Scientist: How does a small helical protein grip a surface that mixes charged side chains with small residues, exposed backbone and an aromatic ring? That is the problem on this sirohydrochlorin cobaltochelatase from Planctomycetota.

The target sequence is MPTALLLIAHGSRRPEANADLEFVATALRERGRYPIVRVSYLELAEPNIETGGAQCVGTGATDVILVPYFLSPGVHVAEDLTEARDTLGARFPGVRFVLAEPLGRHPLLVDVVEQRASESLGRR

The starting 64-residue minibinder is SKKLSLSEYKKAIIDGFWEALKAGDSEEDVERAFQNIMRMAKNDPEMQKVIREAYEEVMREKSQ

Predicted complex (target, then binder):
Amino acid sequence: MPTALLLIAHGSRRPEANADLEFVATALRERGRYPIVRVSYLELAEPNIETGGAQCVGTGATDVILVPYFLSPGVHVAEDLTEARDTLGARFPGVRFVLAEPLGRHPLLVDVVEQRASESLGRR
Amino acid sequence: SKKLSLSEYKKAIIDGFWEALKAGDSEEDVERAFQNIMRMAKNDPEMQKVIREAYEEVMREKSQ
Repeated sequence: MPTALLLIAHGSRRPEANADLEFVATALRERGRYPIVRVSYLELAEPNIETGGAQCVGTGATDVILVPYFLSPGVHVAEDLTEARDTLGARFPGVRFVLAEPLGRHPLLVDVVEQRASESLGRR
Repeated sequence: SKKLSLSEYKKAIIDGFWEALKAGDSEEDVERAFQNIMRMAKNDPEMQKVIREAYEEVMREKSQ
């Protein structure tokens, strides 16, 4: 049963800001646990979440995990994410769309913060 | 988020079929996926028409 990851960022009119999500997607594809990894954006960039979900279905995915690339989405963003999942589920009822937790307070993010701080002290 | 039209769904599904082929899926694998997706949309004749059109377009272009 192929599982796809659909990564979701807020979106930006600046391509450089959107490139961060593509970097993460590429790294995840290279790790090989999820060979189907696509990106999508809540607004301001293509594809939007509904389009990205349909693209995943077209690859043959039967499970699509929507992964918010957000630290802490606000109430309206969280509602938009849930609505997108439900809309895709209504269009493709045989596909399971799962909305993952946002990045939030994950312990690995604490490690990232410490590492970035350490790099700044050792930077040439 | 913006609600997609059926033509926007068709384009997205076409992109998915091409991604599967480029990733090394055989034509038989893509046909099986097409049939599974049709079953997953069995209560939506308009979406079924869209899925069929997308599949036929991809297969026609691949054969060229």

Colleague: All the structures and binding effects here are computed, not measured.

Scientist: Say whether p.Leu4Glu in the binder raises binding.

Colleague: It doesn't; predicted binding falls sharply. Leu4, in a loop, rests against target Glu50 and Thr51 and hydrogen-bonds to Glu50 through its backbone. The mutant has no reliable pose, so repulsion between the glutamates is only a guess.

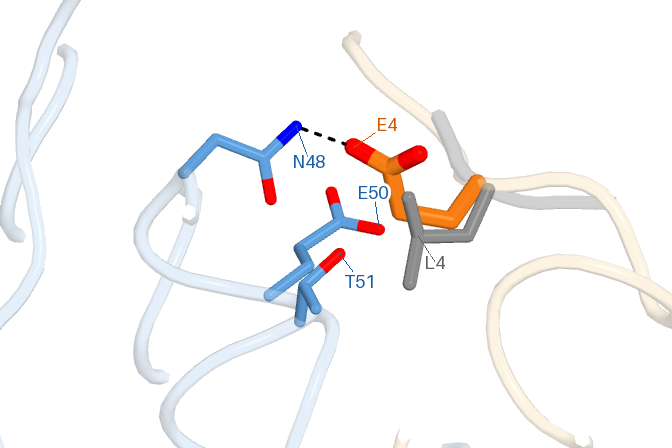
p.Leu4Glu near target Asn48, Glu50 and Thr51, with the old side chain gray, the new one orange and the target's residues blue. Here and below, any dashes link polar atoms that lie close in one sampled model; some don't hold up in repeat predictions, and the text doesn't count them.

Scientist: Is p.Tyr9Gly a better binder than the starting design?

Colleague: No, it is predicted to be much poorer. Tyr9, in helix 1, hydrogen-bonds to target Glu50 and lies against it, Ala54, Arg91 and Phe92. Glycine removes the whole side chain and may loosen the helix. No dependable pose emerges.

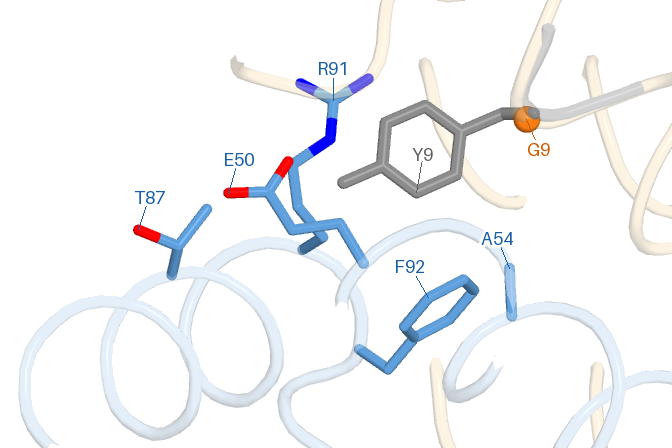
p.Tyr9Gly with target Glu50, Ala54, Arg91 and Phe92.

Scientist: What is the net effect of p.Leu4Gln?

Colleague: A predicted loss. Glutamine keeps the backbone bond and adds hydrogen bonds to target Asn48 and Thr51, but packing against Thr51 goes, as does binder Tyr9's against Glu50. Polar bonds, which compete with water, apparently don't repay that.

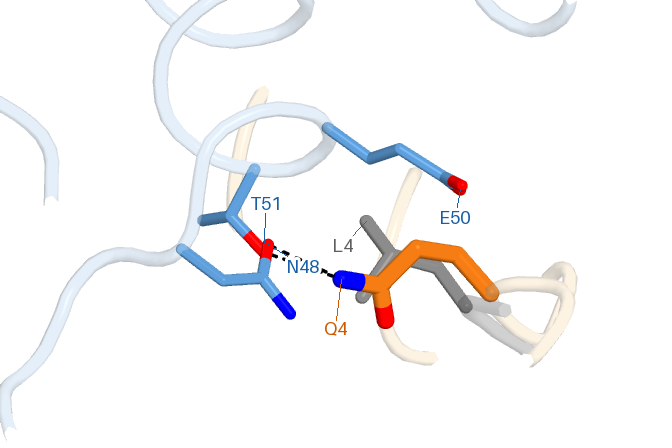
p.Leu4Gln with target Asn48, Glu50 and Thr51.

Scientist: Is p.Lys3His+p.Ala23Gln a stronger binder?

Colleague: Yes, stronger in the prediction, and it becomes the current lead. Loop residue Lys3 only grazed target Glu50, whereas histidine settles against Thr87. Gln23, in helix 1, brushes target Pro35 and Ile36, where alanine had no steady contact. Binder Asp15 also gains packing against Gln55. Neither mutation can take the credit alone.

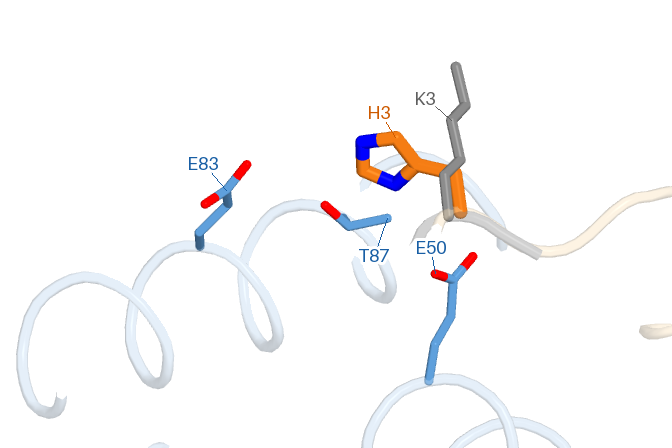
p.Lys3His with target Glu50, Glu83 and Thr87.

Scientist: I need something at least as good as this lead. Does adding p.Leu4Glu clear that bar?

Colleague: No, it is predicted to fall short. Glutamate keeps the backbone bond and hydrogen-bonds to target Asn48, but abandons Thr51. Binder Tyr9 and Asp15 lose packing, and Glu19 loses its salt bridge to target Arg38. As with glutamine, a polar replacement seems to unsettle helix 1.

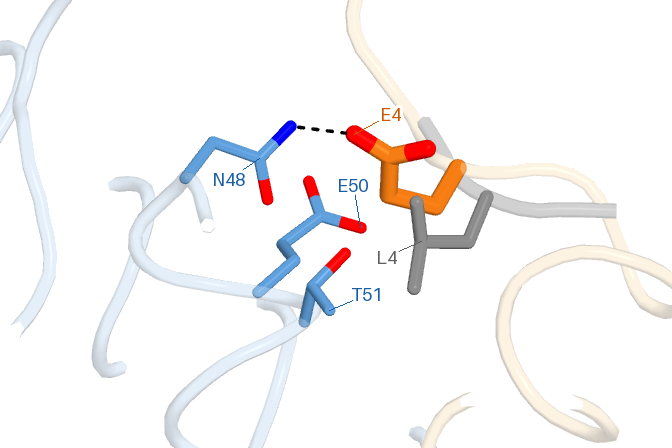
p.Leu4Glu with target Asn48, Glu50 and Thr51.

Scientist: Up, down or flat: how does p.Lys42Gly affect binding?

Colleague: Up, as modelled, so it joins the lead. Lys42, in the loop after helix 2, had no steady target contact, and glycine merely skims target Pro93. That explains little, though glycine's flexibility might ease the turn.

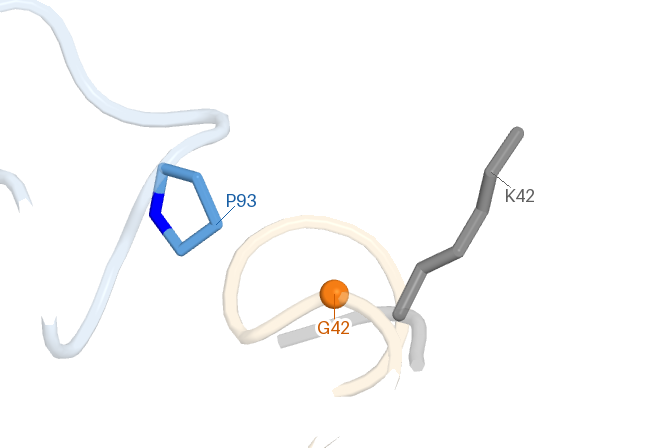
p.Lys42Gly with target Pro93.

Scientist: Say whether p.Leu4Phe raises binding.

Colleague: It doesn't; the predicted drop is large. The ring touches target Asn48, Glu50 and Thr51, but the backbone bond disappears. So do binder His3's contact with Thr87, Tyr9's bond to Glu50 and Phe17's backbone bond to Gly58. Leucine's shape evidently matters along with its hydrophobicity.

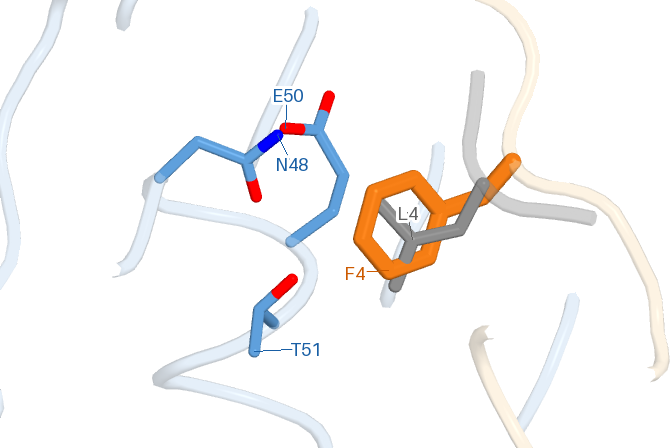
p.Leu4Phe with target Asn48, Glu50 and Thr51.

Scientist: Is p.Glu31Lys a better binder than the current lead?

Colleague: No, they are predicted to be on par, so the lead stays. Neither side chain at this helix 2 position steadily touches the target, which probably explains why reversing the charge matters so little.

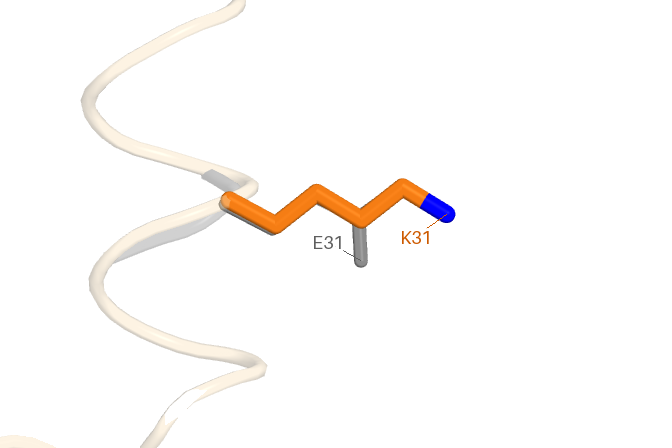
p.Glu31Lys, with no target residue close enough to draw.

Scientist: What is the net effect of p.Tyr9His?

Colleague: A large predicted loss. Histidine retains only target Arg91, giving up Glu50, Ala54 and Phe92, and binder His3 leaves Thr87. Taken with glycine, this suggests the position needs tyrosine's reach and broad ring.

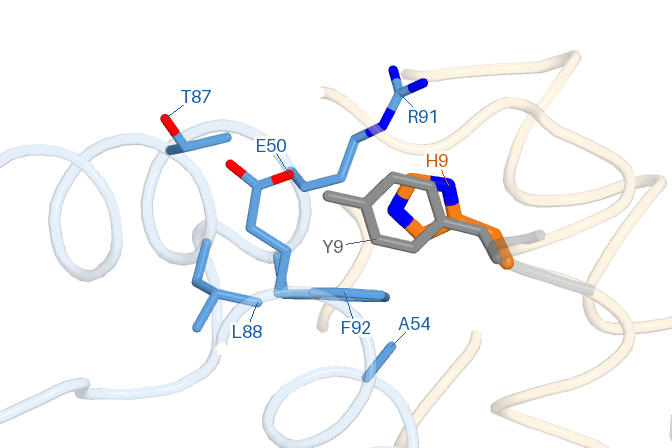
p.Tyr9His with target Glu50, Ala54, Arg91 and Phe92.

Scientist: Is p.Asp44Arg a stronger binder?

Colleague: No, far weaker by prediction. Loop residue Asp44 forms a salt bridge with target Arg91. Arginine trades that for a hydrogen bond to the backbone of Ala90, and probably suffers from putting like charges together.

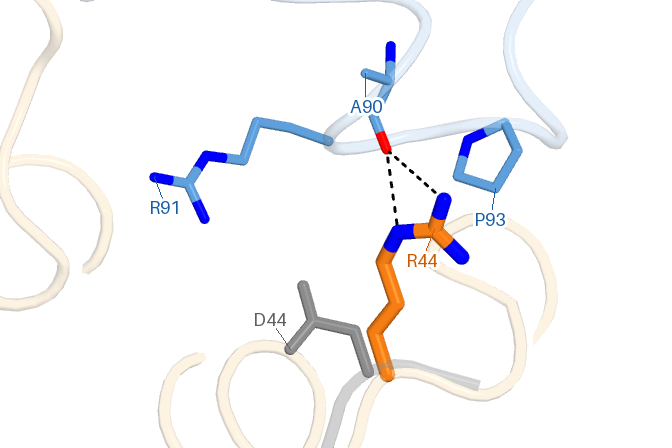
p.Asp44Arg with target Ala90, Arg91 and Pro93.

Scientist: Does p.Leu4Tyr+p.Ile13Glu at least match the current lead?

Colleague: No, it is expected to fall far short, and has no trustworthy pose. Tyrosine puts another bulky ring in leucine's place, while glutamate puts a charge on helix 1 near target Phe92, which Ile13 contacted at the start. Either or both could be responsible.

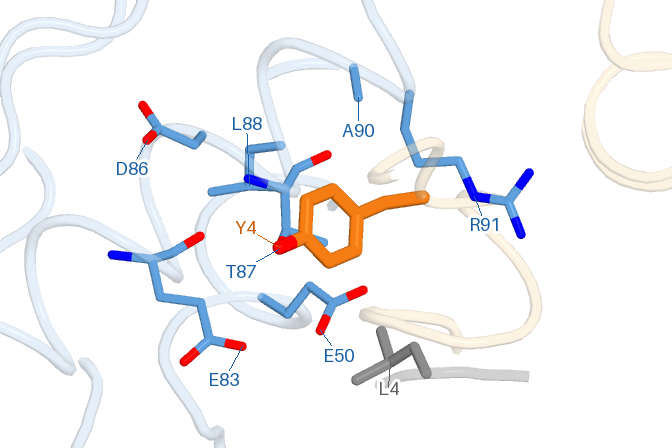
p.Leu4Tyr, laid onto the earlier design's pose, with target residues including Glu50, Thr87 and Arg91.

Scientist: Up, down or flat for p.Met47Asn?

Colleague: Down, steeply, in the prediction. Met47, in helix 3, nestles against target Arg91 and Phe92. The shorter, polar asparagine hydrogen-bonds to Arg91's backbone instead. Binder Asp44's salt bridge, Phe17's backbone bond and Tyr9's packing against Glu50 all go, so methionine may brace the wider interface.

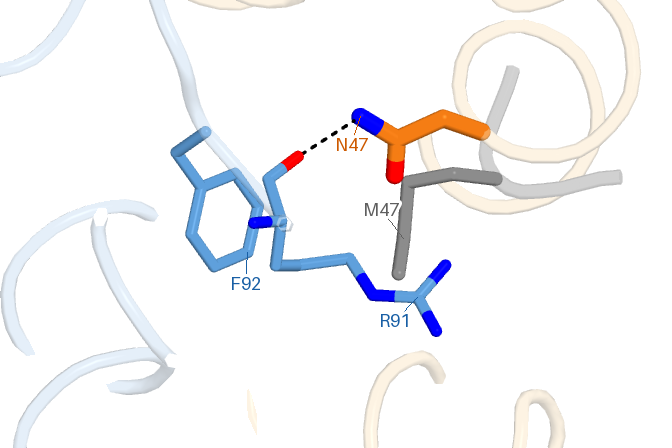
p.Met47Asn with target Arg91 and Phe92.

Scientist: Say whether p.Asp15Ser raises binding.

Colleague: It doesn't; it lowers predicted binding. Asp15, in helix 1, hydrogen-bonds to target Gln55 and leans against it. Serine, probably too short, only brushes Gln55 and Arg38. Binder His3 gains a hydrogen bond to target Glu83, but Phe17 loses its bond to Gly58.

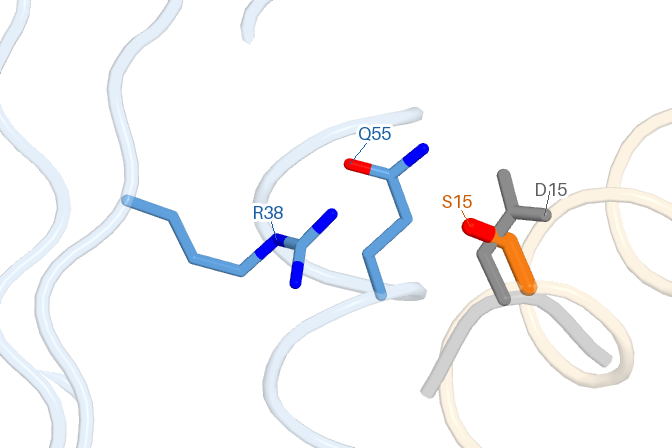
p.Asp15Ser with target Arg38 and Gln55.

Scientist: Is p.Ala33Ile a better binder than the current lead?

Colleague: Yes, it is predicted to be far better, and takes over as lead. Ala33, in helix 2, hardly reached target Gly60, whereas isoleucine sits against both Thr59 and Gly60. Binder Gly16 gains a backbone hydrogen bond to Thr59, and Ile37 now meets Phe92. The larger hydrophobic side chain seems to fill a gap and seat both helices more closely.

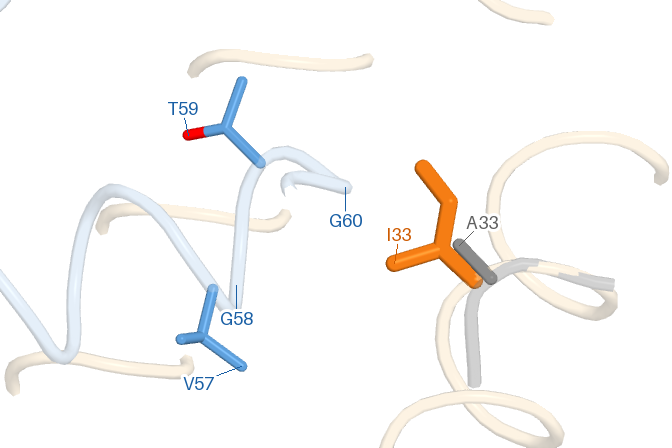
p.Ala33Ile with target Val57, Gly58, Thr59 and Gly60.

Scientist: What is the net effect of p.Leu6Ser+p.Ile13Phe?

Colleague: A large predicted loss. In helix 1, Ser6 gives up leucine's faint contact with target Arg91. Phe13 presses against Val57, Gly58 and Phe92, where isoleucine by now only grazed the surface. Binder Glu19 regains its salt bridge, but Gly16 and Phe17 lose their backbone bonds and Ala20 leaves Thr59. The ring may wedge the helix away, though the two mutations can't be separated.

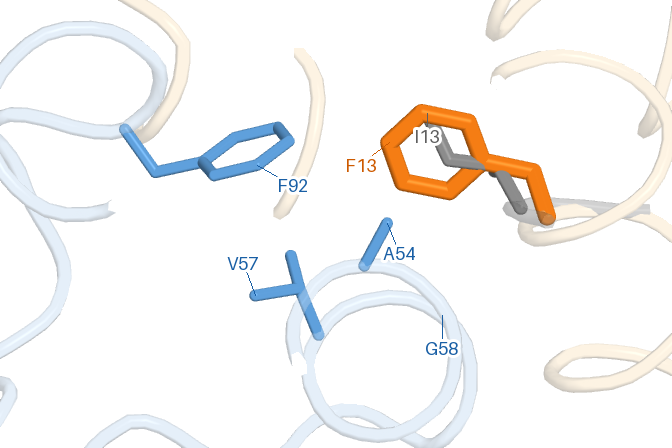
p.Ile13Phe with target Ala54, Val57, Gly58 and Phe92.

Scientist: Is p.His3Lys a stronger binder?

Colleague: No, equivalent as predicted, so His3 stays. Restoring lysine swaps packing against target Thr87 for glancing contacts with Glu50, Glu83 and Thr87. That packing appears dispensable in this background.

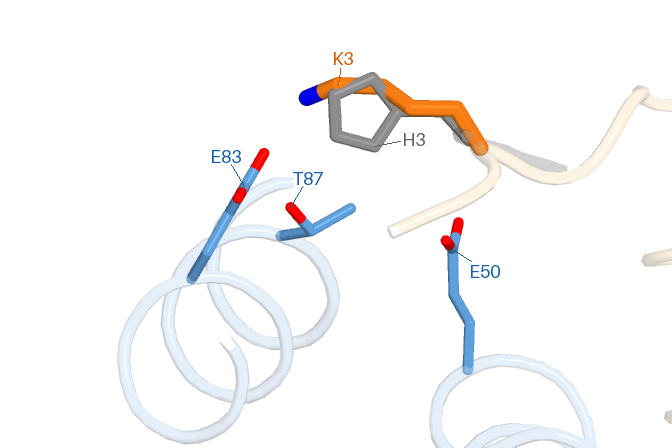
p.His3Lys with target Glu50, Glu83 and Thr87.

Scientist: Which design comes out best overall?

Colleague: The one carrying p.Lys3His+p.Ala23Gln+p.Ala33Ile+p.Lys42Gly. It is predicted to bind far better than the start, with a confidently modelled interface.

Its sequence is SKHLSLSEYKKAIIDGFWEALKQGDSEEDVERIFQNIMRMAGNDPEMQKVIREAYEEVMREKSQ

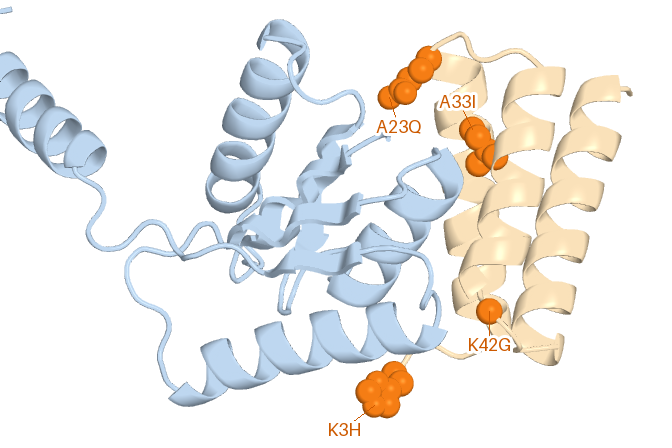
The final complex, with the target pale blue, the binder pale orange and side chains that differ from the start as orange spheres.

Scientist: So what does this target want from a binder?

Colleague: The predictions favor close hydrophobic packing held by a few well-placed polar bonds. That means leucine at binder position 4 against target Glu50 and Thr51, tyrosine at 9 spanning Glu50 to Phe92, isoleucine at 33 over Thr59 and Gly60, and methionine at 47 against Arg91 and Phe92. They favor aspartate at 15 for target Gln55 and at 44 for Arg91, plus glycine at 42.

Binder Gly16, Phe17 and Met40 make backbone bonds to target Thr59, Gly58 and Gly94, and Ile37 adds packing, though none of these four was varied. Positions 3 and 31 tolerate lysine.

The predictions argue against polar or aromatic residues at 4, smaller ones at 9 or 15, a positive charge at 44 and a short polar residue at 47. Bulk or charge at 13 is suspect, but appears only in paired mutations. Above all, they disfavor buying a new hydrogen bond with existing packing.